# Shaping an antibody against a Rhodococcus KTSC domain protein

The target is a KTSC domain-containing protein from Rhodococcus: MHLTPIRSRNVRAVGYHPGSRTLAVAFHSGGTYEYYDVAQVLFDELTNSVPRPWTRVGAAVKRHGCAPIRASLR

The starting binder is an antibody Fv: VH: QVQLVQSGPEVKKPGASVKVSCKASGYTITDHATSWVRQAPGQGLEWLGWIDAKIGDINYAQKFQGRVTMTTDTSTSTASMELRSLRSDDTAVYYCARNGPEDDDDPKFANRNYFDPWGQGTLVTVSS VL: DIQMTQSPVSLSASVGDRVTITCRASQSIYKFLNWYQQKPGRAPKLLIYYASKLHTGGPSRFSGRGSETEFSLTISSLQPEDFATYYCQQALRSPLTFGQGTKLEIK

Binder residues are marked VH or VL and numbered sequentially along each chain, not by an antibody scheme. Every structure and every effect on binding here is computed rather than measured.

The site spans helices, strands and loops. At the start, CDR-H2 lies against target Asp37, Ala39 and Leu42 and forms salt bridges to Arg21 and Arg63. CDR-H3 reaches target Phe27 and Tyr33 and the backbone of Lys62 and Arg63, while VL covers target Tyr36, Asp37 and Gly65 to Pro68.

## 1. VH Ile58Thr and Glu102Asp

What happens to predicted affinity when VH Ile58Thr and Glu102Asp enter the starting binder? It rises, and this candidate becomes the current lead.

VH Glu102 rests on target Ala59, whereas the shorter aspartate only grazes target Arg63. VH position 58 goes from no lasting contact to brushing target Arg21. These faint contacts do not explain the gain.

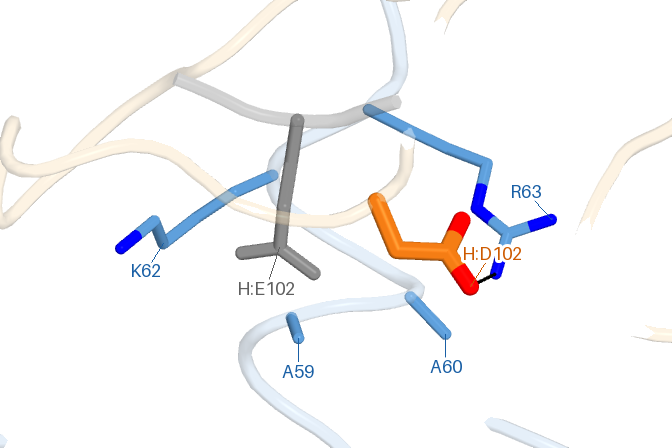
VH Glu102Asp near target Ala59, Lys62 and Arg63, with the old side chain gray, the new one orange and the target blue. The close-ups each come from a single predicted structure, whose polar contacts are dashed; only those that persist from model to model count as bonds in the text.

## 2. VH Trp50Asn, Ile55Gln and Pro107Gln; VL Ser94His

Do you expect VH Trp50Asn, Ile55Gln and Pro107Gln, with VL Ser94His, to push affinity up or down? Far down, in the prediction.

In the lead, VH Trp50 lies against target Asp37 and His64, VH Ile55 meets target Val41 and Leu42, and VL Ser94 hydrogen-bonds to target Asp37. VH Pro107 makes only glancing contact. The candidate cannot be placed reliably, so its contacts are unknown, though trading nonpolar packing for polar amides is a plausible cost.

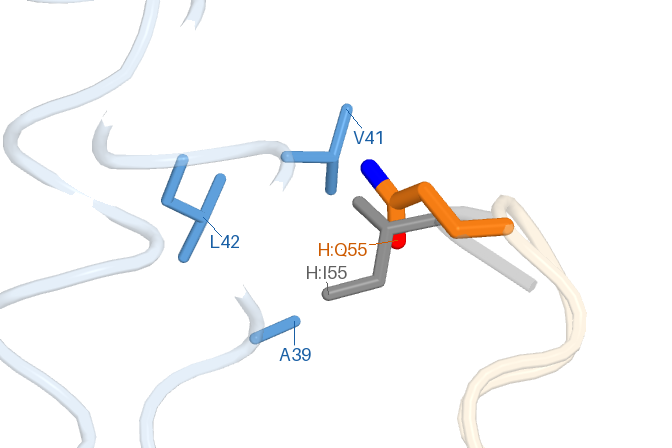
VH Ile55Gln laid onto the earlier pose, beside target Ala39, Val41 and Leu42.

## 3. VH Asp57Tyr and Lys108Pro

Following VH Asp57Tyr and Lys108Pro, how does the candidate compare with the current lead? It is predicted to bind better, and both substitutions are kept.

VH Asp57 pairs with target Arg21 and touches Ala39. Tyrosine gives up the salt bridge but settles among target Ala39, Val41, Leu42, Ala60 and His64, hydrogen-bonding to His64 and the Ala39 backbone. A ring with a polar tip seems well suited to this largely nonpolar patch.

VH Pro108 loses the lysine's packing on target Phe27 and Tyr33 and its hydrogen bonds. The pose also shifts, bringing VH Ala33, Trp50 and Asp52 against target Arg63. Neither substitution can take sole credit.

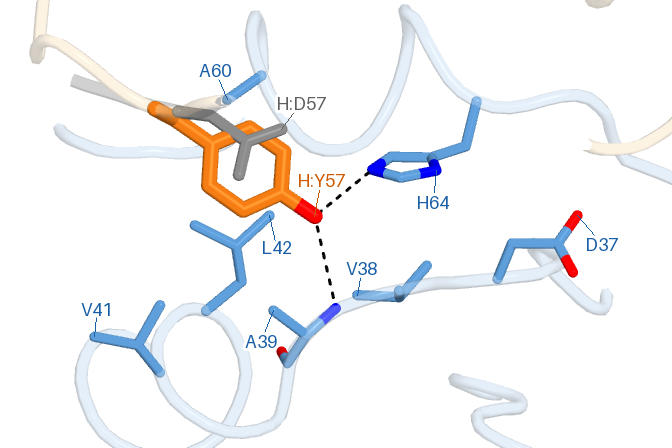
VH Asp57Tyr among target Ala39, Val41, Leu42, Ala60 and His64, with the old binder laid onto the new pose.

## 4. VH Tyr57Asp and Phe109Thr

What happens to affinity with VH Tyr57Asp and Phe109Thr? It is predicted to fall steeply, so the lead stands.

VH Asp57 recovers the salt bridge to target Arg21, and VH Thr109 meets target Tyr33 and Cys66, where phenylalanine has no stable contact. However, the tyrosine's broad packing and hydrogen bonds vanish, and VH Ala33 and Trp50 leave target Arg63. These losses probably outweigh the gains.

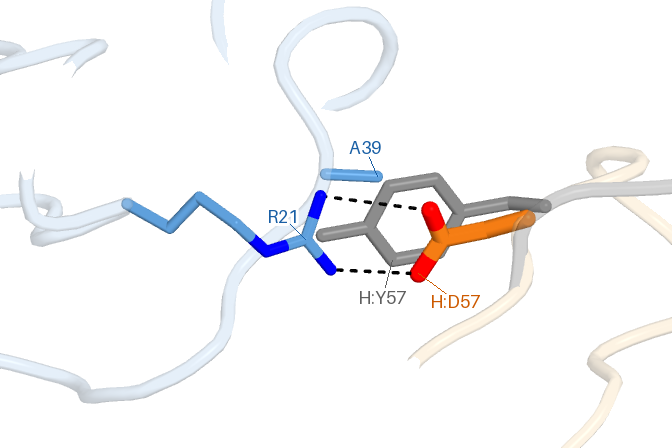
VH Tyr57Asp near target Arg21 and Ala39, with the old binder laid onto the new pose.

## 5. VH Asp31Ser, Ile55Val, Tyr57Phe and Ala110Pro

Which way do you think VH Asp31Ser, Ile55Val, Tyr57Phe and Ala110Pro move affinity? The prediction is sharply down.

No dependable pose emerges. Phenylalanine lacks the hydrogen-bonding hydroxyl of VH Tyr57, and valine shortens VH Ile55, which sits against target Val57 and Ala60. Either could matter. VH Asp31 and Ala110 contribute little direct contact in the lead, although proline could reshape CDR-H3.

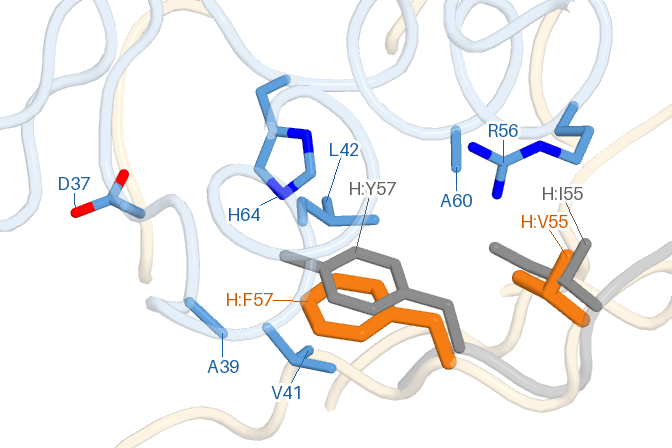
VH Tyr57Phe and Ile55Val near target Ala39, Val41, Leu42, Ala60 and His64.

## 6. VH Ala33Leu, Tyr57Phe and Asp102Glu; VL Ser94Gly

After VH Ala33Leu, Tyr57Phe and Asp102Glu, with VL Ser94Gly, how does binding compare with the lead's? It is predicted to be far worse.

Again the pose is uncertain. In the lead, VH Ala33 touches target Arg63, VH Asp102 forms a salt bridge with it, and VL Ser94 holds target Asp37. Leucine might crowd that arginine. Both candidates carrying VH Phe57 fare badly, which suggests that the hydroxyl matters without isolating it.

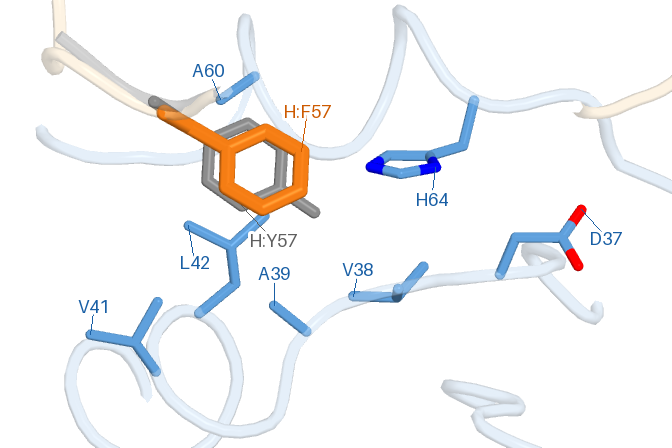
VH Tyr57Phe laid onto the earlier pose, near target Ala39, Leu42 and His64.

## 7. VH His32Glu; VL Arg93Leu

What do VH His32Glu and VL Arg93Leu do to affinity? Computed affinity drops a long way.

VL Leu93 still lies on target Tyr36 but cannot keep the arginine's salt bridge to target Asp37. VH Glu32 pairs with target Arg63, which histidine only skims, while VH Asp102 switches from that arginine to target Lys62. The added acid may simply displace an existing partner.

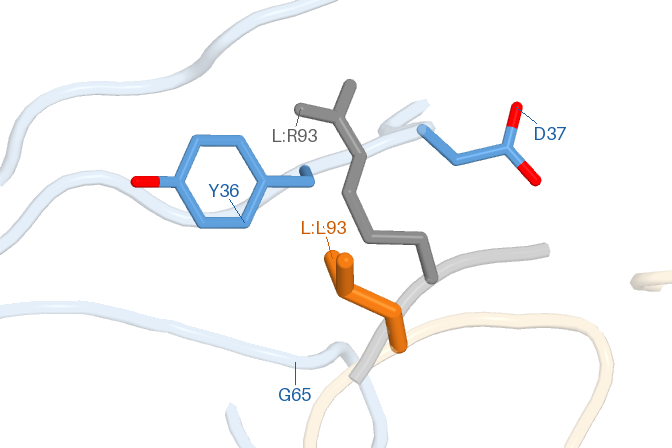
VL Arg93Leu beside target Tyr36, Asp37 and Gly65.

## 8. VH Tyr57Asp; VL Tyr30His

Would you expect VH Tyr57Asp and VL Tyr30His to raise or lower affinity? They lower predicted affinity greatly.

VL position 30 touches target Ala67 either way. VH Asp57 again exchanges the tyrosine's network for a salt bridge to target Arg21, and packing around target Arg63 loosens. The resemblance to candidate 4 makes the lost tyrosine the likelier cause.

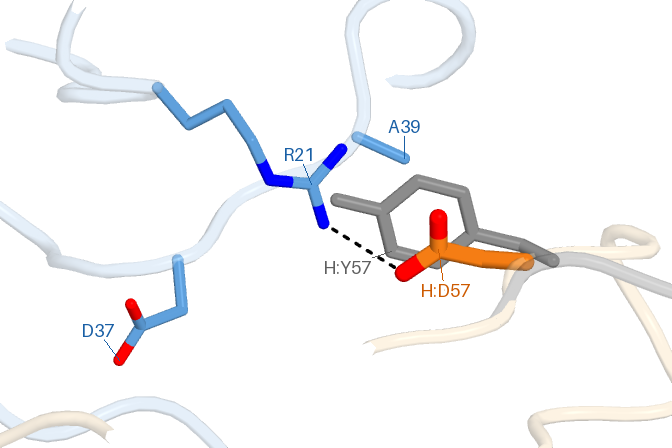
VH Tyr57Asp near target Arg21, Asp37 and Ala39, with the old binder laid onto the new pose.

## 9. VL Tyr30Arg, Phe32Asn, Ala91Thr and Leu96Trp

With VL Tyr30Arg, Phe32Asn, Ala91Thr and Leu96Trp, how does the candidate compare? Its modelled binding is better, and all four pass into the current lead.

The long VL Arg30 keeps the tyrosine's contact with target Ala67 and adds Pro68. VL Trp96 just reaches target Arg63 and Gly65, where leucine makes no lasting contact. VL positions 32 and 91 still only brush target Cys66 and Gly65, respectively. Elsewhere, VH Asp106 gains a backbone hydrogen bond to target Ser29. The benefit may be spread over several small adjustments.

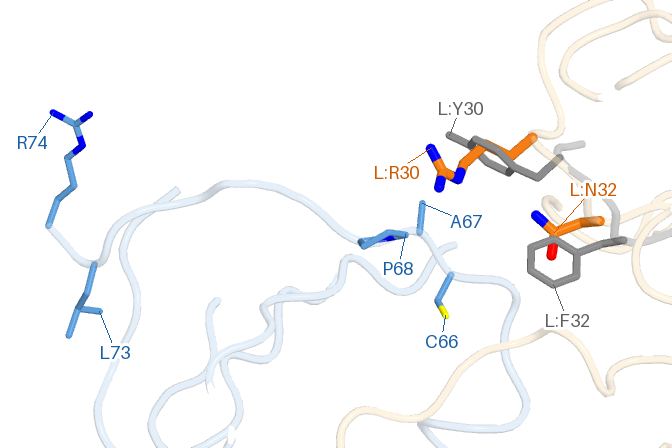
VL Tyr30Arg and Phe32Asn near target Cys66, Ala67 and Pro68.

## 10. VH Ala33Tyr and Asp106Asn

What happens to affinity when VH Ala33Tyr and Asp106Asn are introduced? It is predicted to fall, and neither is kept.

VH Asn106 retains the aspartate's contacts with target Asn10, Phe27 and Ser29 and adds hydrogen bonds to Trp54 and Lys62. VH Tyr33, like alanine, rests on target Arg63. The contacts do not account for the decline, though tyrosine may be too bulky here.

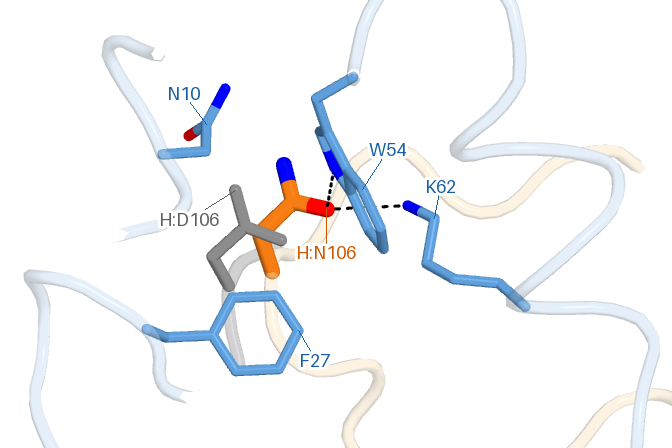
VH Asp106Asn among target Asn10, Phe27, Trp54 and Lys62.

## 11. VH Pro108Lys; VL Trp96Leu

In your view, do VH Pro108Lys and VL Trp96Leu send affinity up or down? Down, by the prediction.

Both restore starting residues. VH Pro108 by now lies against target Phe27 and Lys62, while lysine reaches target Phe27, Ser29, Tyr33 and Tyr35. Yet hydrogen bonds from VH Asp103 to target Lys62 and from VH Asp106 to target Asn10 disappear, as do the light contacts of VL Trp96. Either reversal could be responsible.

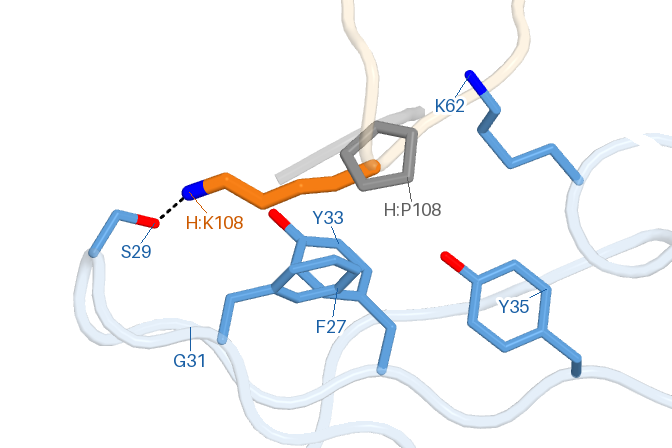
VH Pro108Lys near target Phe27, Ser29, Tyr33, Tyr35 and Lys62.

## 12. VH Asp52Glu and Asp106Asn

Following VH Asp52Glu and Asp106Asn, how does binding compare? It is predicted to be comparable, and the lead is unchanged.

The longer VH Glu52 preserves the salt bridge to target Arg63 and adds packing on Ala59 and Ala60. VH Asn106 this time loses its hold on the target. The effects may cancel, or both may be small.

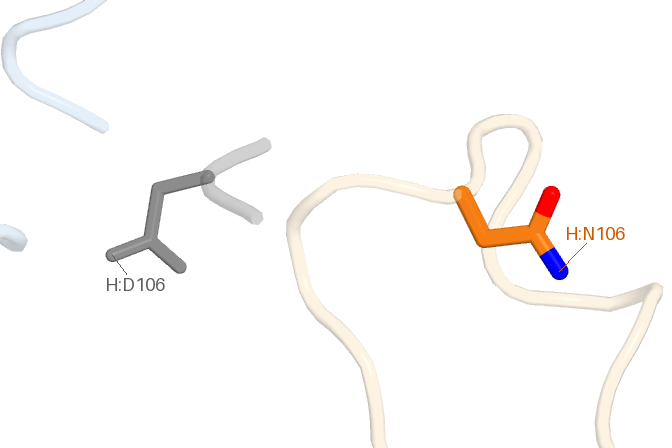
VH Asp106Asn, with the old binder laid onto the new pose and no target residue close enough to draw.

## 13. VH Pro108Gly and Phe109Leu

What becomes of affinity with VH Pro108Gly and Phe109Leu? Predicted affinity holds roughly steady, so the lead stays.

VH Gly108 gives up the proline's packing on target Phe27 and Lys62, and VH Leu109 merely grazes target Cys66. Neighbouring hydrogen bonds to target Asn10 and Lys62 also go, suggesting that these CDR-H3 contacts are dispensable.

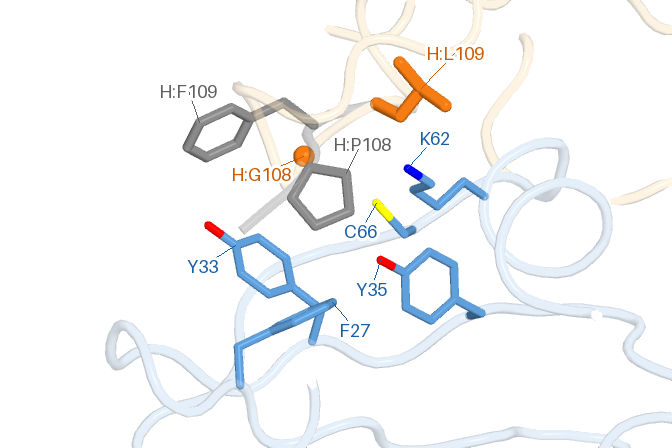
VH Pro108Gly and Phe109Leu near target Phe27, Tyr33, Lys62 and Cys66.

## 14. VH Thr30Ile and Tyr57Leu

Where do you expect VH Thr30Ile and Tyr57Leu to take affinity? Computed affinity goes down.

Of the tyrosine's partners, VH Leu57 keeps only target Leu42, and it makes neither hydrogen bond. VH position 30 also loses its backbone hydrogen bond to target Arg63. Nonpolar character alone seems a poor replacement for the tyrosine, although both substitutions may contribute.

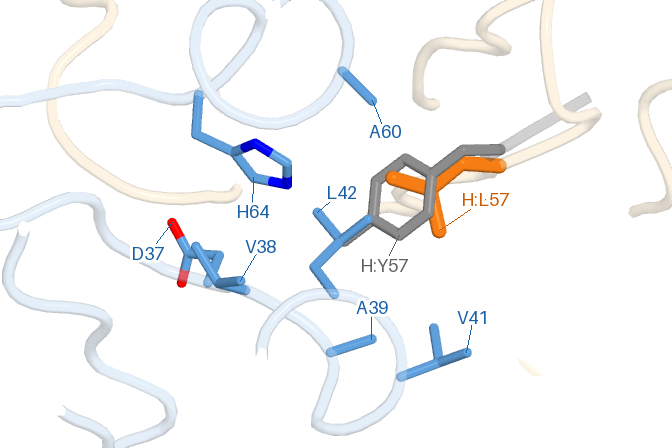
VH Tyr57Leu near target Ala39, Val41, Leu42, Ala60 and His64.

## 15. VH Trp50Gln and Asn113Tyr

After VH Trp50Gln and Asn113Tyr, how does the candidate compare with the lead? It is predicted to bind far worse.

VH Gln50 replaces the tryptophan's packing on target Arg63 and His64 with a hydrogen bond to the Arg63 backbone. VH Tyr113 keeps the asparagine's bond to the target His64 backbone and adds contacts with Lys62 and Gly65. Meanwhile, VH Lys54 lets go of target Thr55. Losing the broad indole ring, or accommodating a new ring nearby, may cost more than the added contacts return.

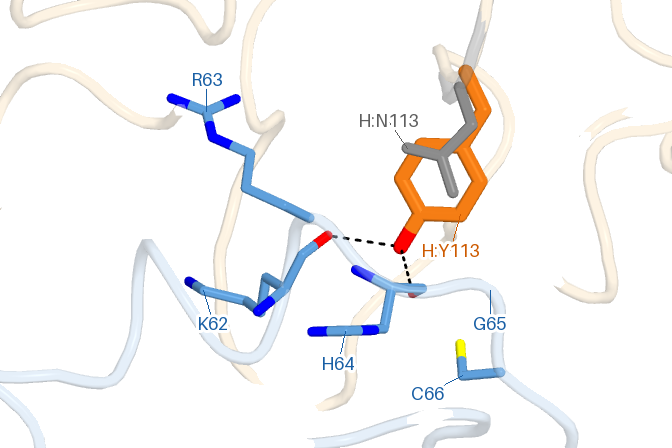
VH Asn113Tyr beside target Lys62, Arg63, His64 and Gly65.

## The final design and what the target wants

Candidate 9 is the best overall, with far better predicted binding than the start. It carries VH Asp57Tyr, Ile58Thr, Glu102Asp and Lys108Pro, plus VL Tyr30Arg, Phe32Asn, Ala91Thr and Leu96Trp.

Its sequence is: VH: QVQLVQSGPEVKKPGASVKVSCKASGYTITDHATSWVRQAPGQGLEWLGWIDAKIGYTNYAQKFQGRVTMTTDTSTSTASMELRSLRSDDTAVYYCARNGPDDDDDPPFANRNYFDPWGQGTLVTVSS VL: DIQMTQSPVSLSASVGDRVTITCRASQSIRKNLNWYQQKPGRAPKLLIYYASKLHTGGPSRFSGRGSETEFSLTISSLQPEDFATYYCQQTLRSPWTFGQGTKLEIK

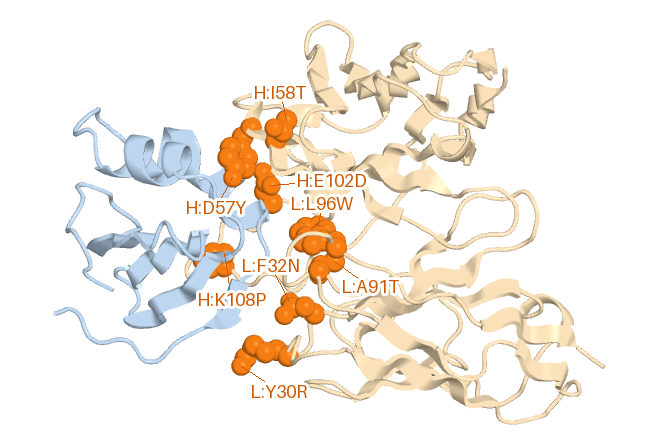
The final complex, with the target pale blue, the binder pale orange and side chains that differ from the start as orange spheres.

The predictions most consistently favor tyrosine at VH 57, packing among target Ala39, Val41, Leu42 and Ala60 and hydrogen-bonding to Ala39 and His64. They also favor surrounding target Arg63 with a small residue at VH 33, tryptophan at VH 50 and acids at VH 52 and 102, with nonpolar VH Ile55 nearby. In the favored light chain, VL Arg30 lies along target Ala67 and Pro68, while VL Leu92, Arg93 and Ser94 cover target Tyr36 and Asp37. VH 108 and 109 appear more forgiving.

Because the substitutions come in groups, each preference is an inference. The predictions argue against aspartate, phenylalanine or leucine at VH 57, polar amides at VH 50, bulk at VH 33, and an extra acid at VH 32 combined with the loss of VL Arg93. They favor preserving the packing around target Arg63 and His64 over collecting additional polar contacts.